# An antibody Fv against a nucleotide modification associated domain

An arginine projected from a loop of the target, a nucleotide modification associated domain-containing protein from Actinomycetes, and met both chains of the starting antibody Fv. All structures and effects on binding described here came from a prediction model, not from laboratory measurement.

Target sequence: MNTEMLAEMTRPTTEKALKKATRFQGNMMPVGEWIIATRWAWNFEREAMGYQAFCYRYTTAERGETASIRLAISSTEDHEDFTSQAEAGAWAMGMILAD

Starting Fv: VH: QVQLVQSGAEVKKPGASVKVSCKASGYTYTSYFMNWVRQAPRQGLEWMGMILFGTGKARYAQKFKDRVTMTRDTSTSTVYMELSSLRSEDTAVYYCARALSYDSPEILEYWGQGTLVTVSS VL: DIVMTQTPLSLSVTPGQPASISCRSSESAVNRDGNNDLYWYLHKPGQPPQLLIYLASNRESGVPDRFSGSGSGTDFTLKISRVEAEDVGVYYCMQYKEGTFTFGGGTKVEIK

Predicted structure:
Amino acid sequence: MNTEMLAEMTRPTTEKALKKATRFQGNMMPVGEWIIATRWAWNFEREAMGYQAFCYRYTTAERGETASIRLAISSTEDHEDFTSQAEAGAWAMGMILAD
Amino acid sequence: QVQLVQSGAEVKKPGASVKVSCKASGYTYTSYFMNWVRQAPRQGLEWMGMILFGTGKARYAQKFKDRVTMTRDTSTSTVYMELSSLRSEDTAVYYCARALSYDSPEILEYWGQGTLVTVSS
Amino acid sequence: DIVMTQTPLSLSVTPGQPASISCRSSESAVNRDGNNDLYWYLHKPGQPPQLLIYLASNRESGVPDRFSGSGSGTDFTLKISRVEAEDVGVYYCMQYKEGTFTFGGGTKVEIK
């Protein structure tokens, strides 16, 4: 088992590993115990495309369990979307810092 | 486990409408995307549209948008697809398919058993 | 509208031999975030469709490693390194784009 495979099994930290673990189709970046995710997607309320932002958290592993990743914050639940990836990322960062 | 159970087979005449139900059970989130996909005899899979369960907002494939309506009943965890002005070409097996998660709407992970709708005169 | 073309339409394979299925799209599957929104499904007789490959190359949980997906942009391939009897069915590629789904015409795989 190579180093990349072992790290992926314990706690994914690279964008490739995070996307594999979550099946998220957009960009993902870890920030401490959080993961900021952004994508270009259909907004059902506006009936148009826009950037969406999400914040995932690593969950605490119990003895003998692999850590997991859970969705904690969604821009779609706050009725937000954005015109750029940078704006979406900034919103997600702001949500993490306010938490 | 998420399970999707569809209503039983239907036989309809041309010009009628059909309403197929899909009930979700097991662990589910409060909102999810439910899709409808059909397969006519000796043909491939064809996407008809999807509904966001939490809001009831739907998006339809262009081919069907004038004839299809998707609705849901939050009290029974059931989604409905109604296809109107039926023609013989609408004879098909109709599947509901739930997206994996709210943040991965493009992955159709859970499928119902299918509902045969036969349109004949 | 997006047109998805699969080749071949059918395939008759001796057990243990490889199989390869091609999918070509009229529009790039690369989304604005750089991912290929291309998926492979298997529809076995008497069962609902099941997901095999997501985002062009990632195997779904429980899918044997003899299945692999590759490609980018408009051209994609599903390979089965050693076809088994349980692999019989119709294989579909599917493209997700701007909130809509388009399936290919399907490739029927049979055991010779």
């Amino acid at each position: 088992m190579n180093t990349e495979m072992l790290a992926e099994m314990t706690r994914p930290t690279t964008e490739k590993a995070l996307k594999k673990a979550t099946r998220f189709q957009g960009n993902m970046m870890p920030v401490g115990e959080w993961i900021i995710a952004t994508r270009w997607a259909w907004n059902f309320e506006r009936e148009a495309m826009g950037y969406q932002a999400f914040c995932y958290r690593y969950t605490t592993a119990e003895r003998g369990e692999t850590a997991s990743i859970r969705l904690a914050i969604s821009s779609t639940e706050d009725h937000e979307d954005f015109t750029s990836q940078a704006e979406a990322g900034a919103w997600a960062m702001g949500m993490i810092l306010a938490d | 486990q998420v399970q999707l159970v569809q209503s039983g087979a239907e036989v309809k005449k041309p010009g009628a409408s059909v309403k197929v139900s899909c009930k979700a059970s097991g662990y589910t989130y409060t909102s999810y995307f439910m899709n409808w996909v059909r397969q006519a005899p000796r043909q491939g899979l064809e996407w008809m549209g999807m509904i966001l369960f939490g809001t009831g907002k739907a998006r339809y494939a262009q081919k069907f948008k004038d004839r299809v309506t998707m609705t849901r009943d939050t009290s029974t965890s059931t989604v409905y697809m109604e296809l109107s002005s039926l023609r013989s070409e609408d004879t098909a097996v109709y599947y509901c398919a739930r997206a994996l998660s709210y943040d991965s709407p493009e992955i159709l992970e859970y499928w119902g058993q299918g509902t045969l709708v036969t349109v004949s005169s | 509208d997006i047109v998805m073309t699969q080749t071949p339409l059918s395939l008759s394979v001796t057990p243990g031999q490889p199989a390869s299925i091609s999918c070509r799209s009229s529009e790039s599957a690369v989304n604005r975030d750089g991912n290929n929104d291309l998926y492979w499904y298997l529809h076995k007789p008497g069962q609902p469709p099941q997901l095999l490959i997501y985002l062009a190359s990632n195997r779904e949980s429980g899918v044997p490693d003899r299945f692999s997906g590759s490609g980018s942009g408009t051209d994609f391939t599903l390979k089965i390194s050693r076809v088994e009897a349980e692999d019989v069915g119709v294989y579909y590629c599917m493209q997700y784009k701007e909130g809509t789904f388009t399936f290919g015409g399907g490739t029927k795989v049979e055991i010779k």

HC and LC mark the binder's heavy and light chains, each numbered sequentially rather than by an antibody scheme. Residues without a chain label belong to the target.

That arginine, Arg23, lay against HC Leu100, HC Ile107 and LC Tyr54 and formed salt bridges with HC Glu109 and LC Glu60. On another target loop, Phe44 was surrounded by side chains from CDR-H1 and CDR-H2. Each variant carried one mutation and was compared with its parent, the best design up to that point.

## CDR-L1 and CDR-H3 beside the Arg23 loop

In the LC Asp33Asn variant, predicted recognition of the target was essentially unchanged. The aspartate had touched Gly26 and hydrogen-bonded to Asn27. The asparagine kept Gly26, reached Arg39 and Trp40, and bonded to the Trp40 backbone instead. Meanwhile HC Ser104 lost its bond to the Arg23 backbone and HC Pro105 left Arg39, so gains and losses may have cancelled. The parent was retained.

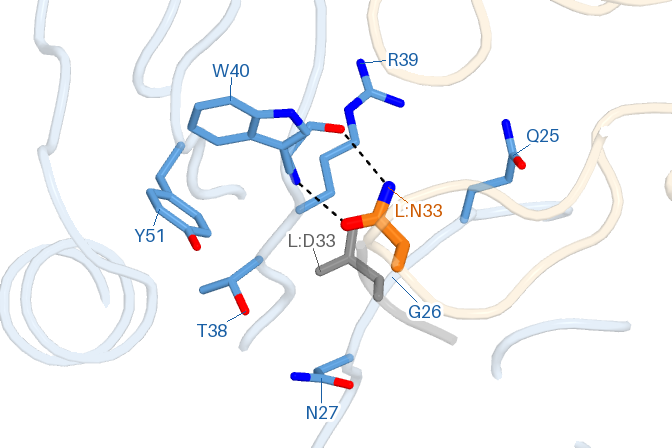
LC Asp33Asn near Gly26, Asn27, Arg39 and Trp40, with the old side chain gray, the new one orange and target residues blue. Only one of the repeated predictions is pictured each time, with dashes for its possible hydrogen bonds; some don't hold up in repeat predictions, and the text doesn't count them.

The HC Ser104Val variant was predicted to bind far more tightly than its parent. In CDR-H3, the serine's hydrogen bond to the Arg23 backbone gave way to valine packing against Arg23 and Phe24. A small branched hydrocarbon probably suited these neighbours better than a hydroxyl, which is costly to remove from water. HC Lys57 also gained a salt bridge to Glu45, and HC Tyr102 met Phe54. This variant became the parent.

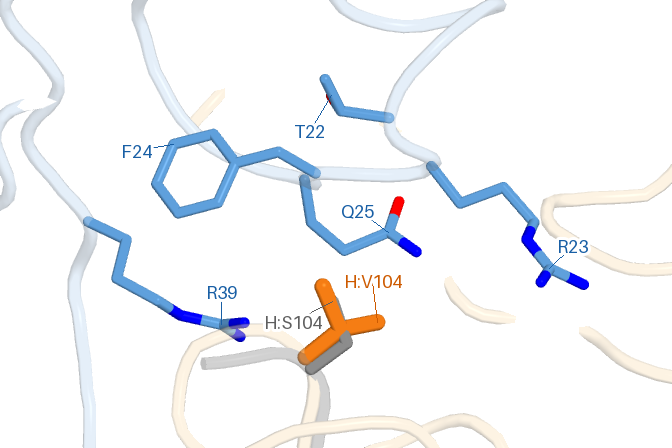
HC Ser104Val with target Arg23, Phe24, Gln25 and Arg39.

Variant LC Arg32Tyr, modelled against the target, showed a loss in affinity and was set aside. The tyrosine preserved the arginine's contacts with Trp40 and Tyr51, added Arg39, and hydrogen-bonded to the backbone of Thr38 and Trp40. However, the Fv shifted: HC Leu100 moved from Arg23 to Lys16, and HC Lys57 lost its salt bridge. The richer local contacts apparently came at the expense of the overall fit.

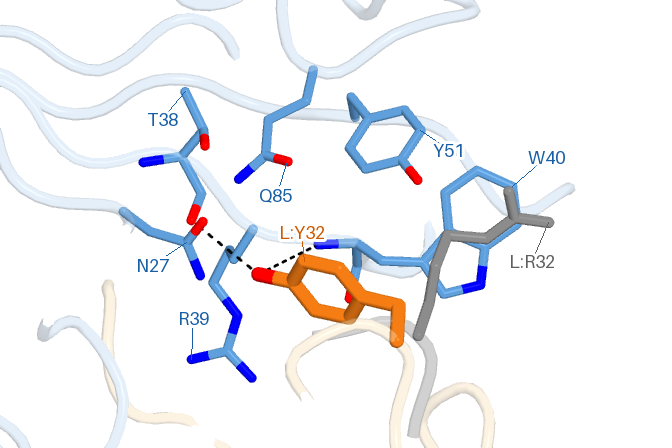
LC Arg32Tyr with target Thr38, Arg39, Trp40 and Tyr51.

## The CDR-H2 and CDR-H1 edge

Variant HC Thr55Ile behaved in the model as a binder equivalent to the parent, which was kept. The CDR-H2 threonine had made no lasting contact, whereas isoleucine reached Phe44 and Glu45. Elsewhere, the salt bridge from HC Glu109 to Arg23 disappeared. Extra hydrocarbon may have offered little to a phenyl ring that was already well covered.

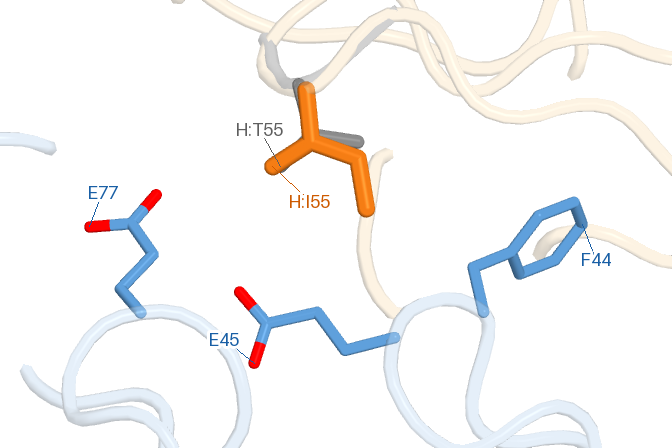
HC Thr55Ile with target Phe44, Glu45 and Glu77.

What HC Thr30Asp did to predicted binding was essentially nothing. The CDR-H1 threonine had only grazed Asn2, and the aspartate found no steady partner, so little seemed to depend on this side chain. HC Tyr102 gained packing against Thr76, but the mutation was not carried forward.

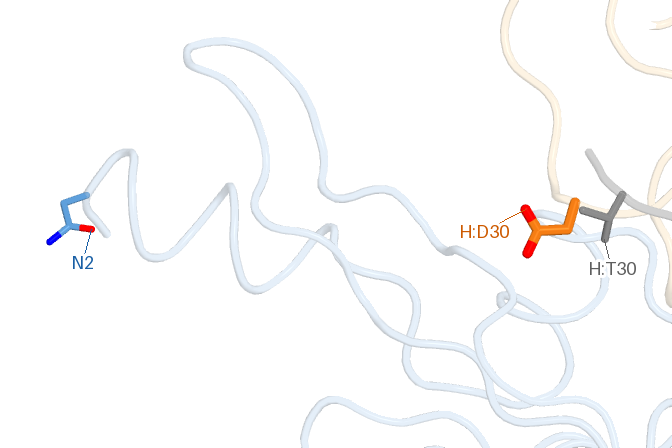
HC Thr30Asp with target Asn2.

## CDR-L2 and Arg23

For LC Glu60Trp, the prediction read as a probable loss in affinity. The glutamate had paired with the positive charge of Arg23, while the bulky, neutral indole made no stable contact. The Fv changed position, and although LC Leu55 now touched Arg23, CDR-H3 lost contacts with Arg23, Phe24 and Phe54. The salt bridge had probably helped to orient the binder, and the glutamate stayed.

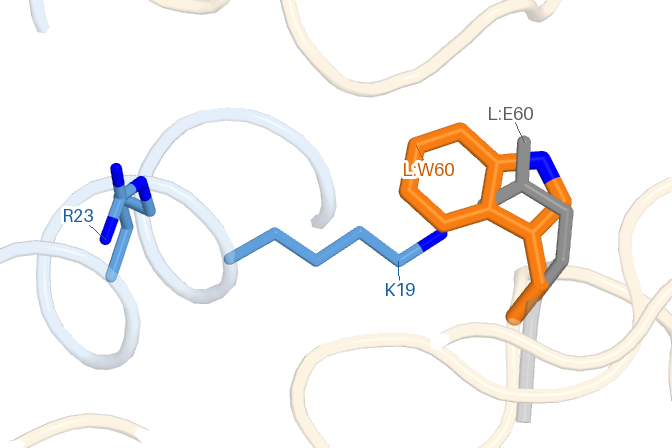
LC Glu60Trp with target Lys19 and Arg23.

## The first CDR of each chain and the base of CDR-H3

In the HC Tyr29Arg variant, modelled recognition was intact but no better. The tyrosine had rested on Asn2 and Glu4 near the target's amino terminus, and the arginine instead hydrogen-bonded to the Leu71 backbone. One peripheral interaction seemed to substitute for another, and the parent stood.

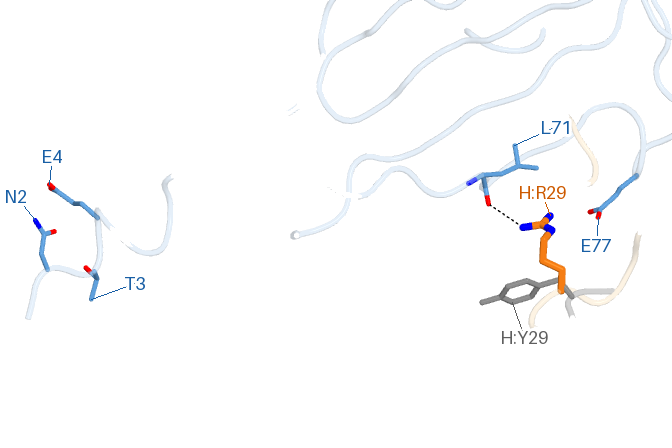
HC Tyr29Arg with target Asn2, Glu4 and Leu71.

The LC Arg32Lys variant was expected to bind about as tightly as the parent and was not adopted. Lysine lay against Trp40 and Tyr51 just as arginine had. Taken with the tyrosine variant, this suggested that a flexible, positively charged side chain suited these aromatic rings, with no special need for a guanidinium group.

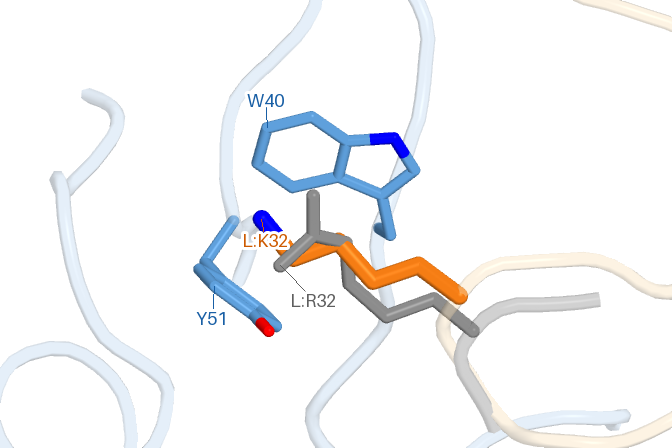
LC Arg32Lys with target Trp40 and Tyr51.

Variant HC Ala99Thr, assessed against the target, gave a loss in computed affinity. Neither residue made steady contact with the target, yet HC Leu100 came away from Arg23, and both HC Asp103 and HC Val104 left Phe24. The larger, branched side chain at the base of CDR-H3 may have disturbed the shape of the loop. Alanine was retained.

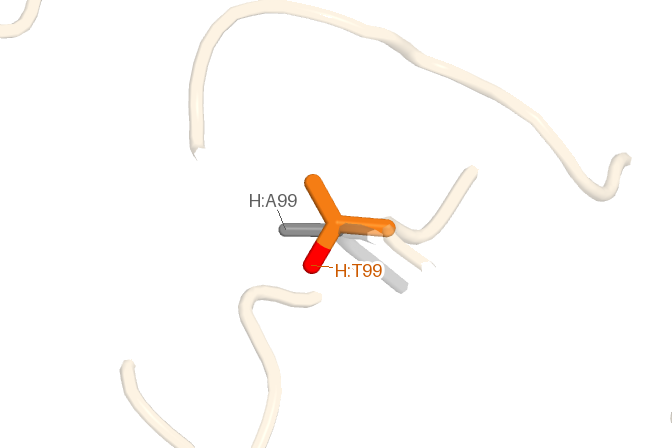
HC Ala99Thr, with no target residue near enough to be drawn.

## CDR-L1 between Gln25 and Trp40

Variant LC Asp33Trp behaved as a compromised binder in the prediction and was dropped. Where the aspartate had touched only Gly26, tryptophan spread over Gln25, Gly26, Asn27, Arg39 and Trp40 and hydrogen-bonded to Asn27. But LC Asn35 lost its bond to the Gln25 backbone, and HC Val104 parted from Phe24. The large ring probably displaced interactions worth more than those it supplied.

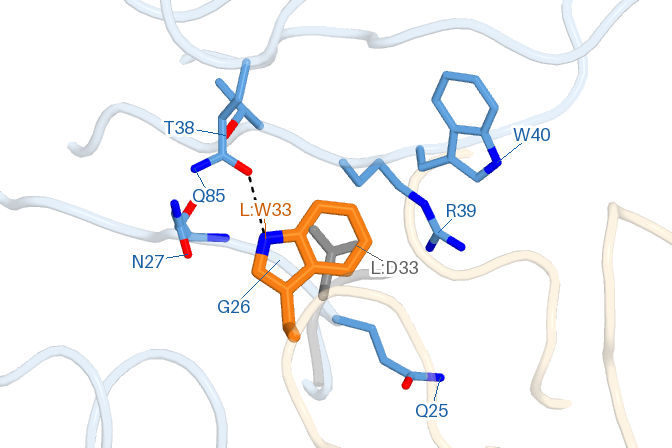
LC Asp33Trp with target Gln25, Gly26, Asn27, Arg39 and Trp40.

The effect of LC Tyr39Ser on modelled binding was to reduce it. The tyrosine had merely brushed Gln25, and serine made no steady contact. Even so, the Fv settled differently, and HC Glu109 lost its salt bridge to Arg23. Because that bridge had also vanished in HC Thr55Ile without net cost, loss of structural support from the ring seemed the likelier cause. The parent was kept.

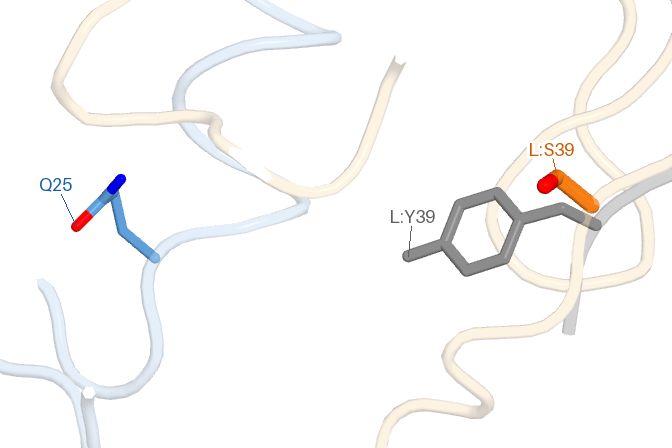
LC Tyr39Ser with target Gln25.

LC Asp33Asn, now made in the parent carrying HC Val104, read as a probable gain in predicted affinity. The asparagine exchanged the aspartate's Gly26 contact for packing against Arg39 and a hydrogen bond to the Trp40 backbone. An amide can donate a hydrogen bond, which a carboxylate cannot. LC Asn31 also bonded to Gln25, and HC Lys57 moved its salt bridge from Glu45 to Glu47, while HC Tyr102 left Phe54 and Ser74.

The Trp40 bond had also formed when this mutation was neutral, so it could not explain the gain alone. Perhaps its benefit had then been offset by the lost HC Ser104 hydrogen bond, which this parent no longer had to lose. The variant became the new parent.

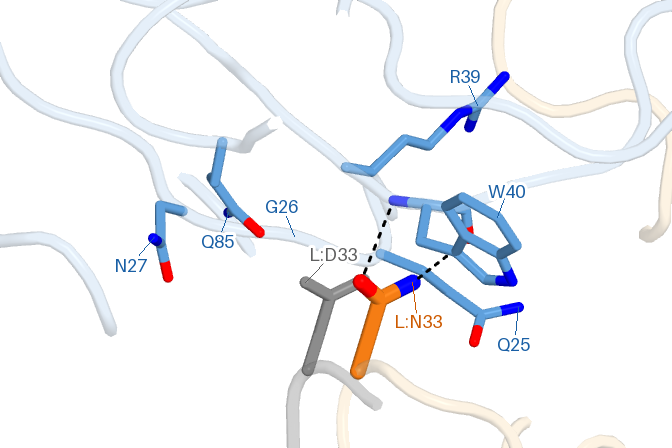
LC Asp33Asn with target Gln25, Gly26, Arg39 and Trp40.

In the LC Tyr39Phe variant, computed recognition matched that of the parent, which stayed in place. The tyrosine had by now formed a hydrogen bond to Gln25. Phenylalanine gave this up, but LC Asn33 gained packing against Gln25 and a bond to its backbone. Although the serine variant had a different parent, the comparison suggested that the ring mattered more than the hydroxyl.

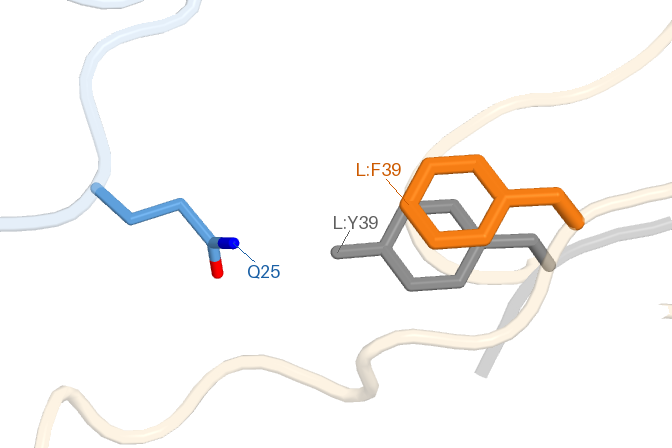
LC Tyr39Phe with target Gln25.

## Heavy-chain positions near Glu77 and Arg23

The HC Ser31Arg variant was predicted to bind more tightly than the parent, and replaced it. The CDR-H1 serine had scarcely reached Glu77, on a target helix, whereas arginine lay along it and formed a salt bridge. Length and complementary charge apparently outweighed the loss of HC Tyr102 packing against Glu77 and of the bond from LC Tyr39 to Gln25.

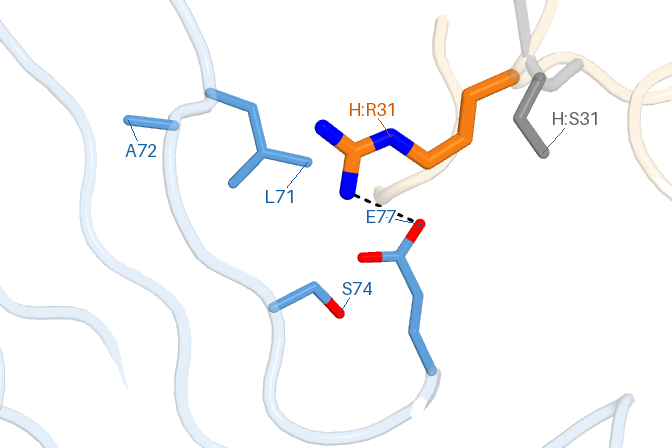
HC Ser31Arg with target Leu71, Ala72, Ser74 and Glu77.

Variant HC Glu109Ile, modelled against the target, showed no real change in affinity and was not retained. In this parent the CDR-H3 glutamate no longer held Arg23 steadily, and isoleucine found no partner either, though HC Lys57 gained contact with Glu45. Removing a charge that was already unengaged presumably cost little.

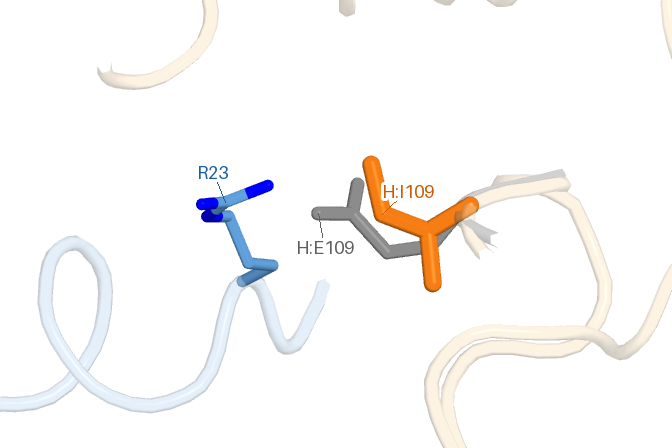
HC Glu109Ile with target Arg23.

## The interface as a whole

The best design combined HC Ser104Val, LC Asp33Asn and HC Ser31Arg. Its predicted binding was far better than that of the starting Fv, and its interface was modelled with confidence.

Final Fv: VH: QVQLVQSGAEVKKPGASVKVSCKASGYTYTRYFMNWVRQAPRQGLEWMGMILFGTGKARYAQKFKDRVTMTRDTSTSTVYMELSSLRSEDTAVYYCARALSYDVPEILEYWGQGTLVTVSS VL: DIVMTQTPLSLSVTPGQPASISCRSSESAVNRNGNNDLYWYLHKPGQPPQLLIYLASNRESGVPDRFSGSGSGTDFTLKISRVEAEDVGVYYCMQYKEGTFTFGGGTKVEIK

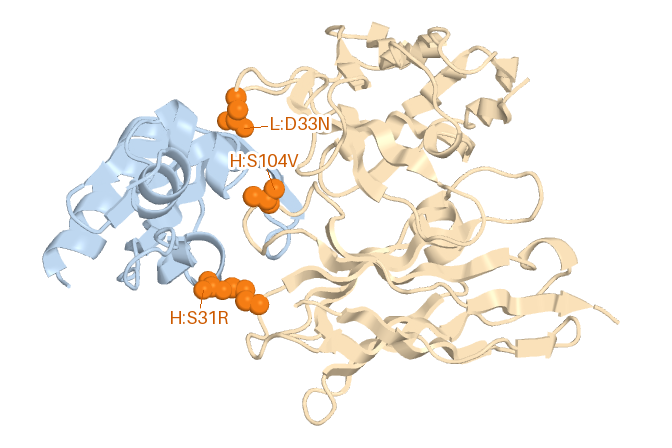
The final complex, with the target pale blue, the binder pale orange and side chains that differ from the start as orange spheres.

The predictions favored a binder that enclosed Arg23 with HC Leu100, HC Ile107, LC Tyr54 and a small hydrophobic residue at HC 104, while LC Glu60 answered its charge. They also favored a compact amide at LC 33 for the Trp40 backbone, a long cation at HC 31 for Glu77, arginine or lysine at LC 32, and an aromatic ring at LC 39.

Other contacts were present but untested by mutation. HC Phe33, HC Met50 and HC Leu52 gave Phe44 a nonpolar surround, HC Asp103 bonded to Arg39 and Tyr56, and LC Asn31, LC Asn35 and LC Asp37 bonded to Gln25.

The model was indifferent to the mutations tried at HC 29, 30, 55 and 109. It disfavored large aromatics at LC 32 and LC 33, tryptophan in place of the LC 60 acid, loss of the LC 39 ring, and added bulk at HC 99. Across these variants, preserving the fit around the Arg23 loop appeared to matter more than adding contacts.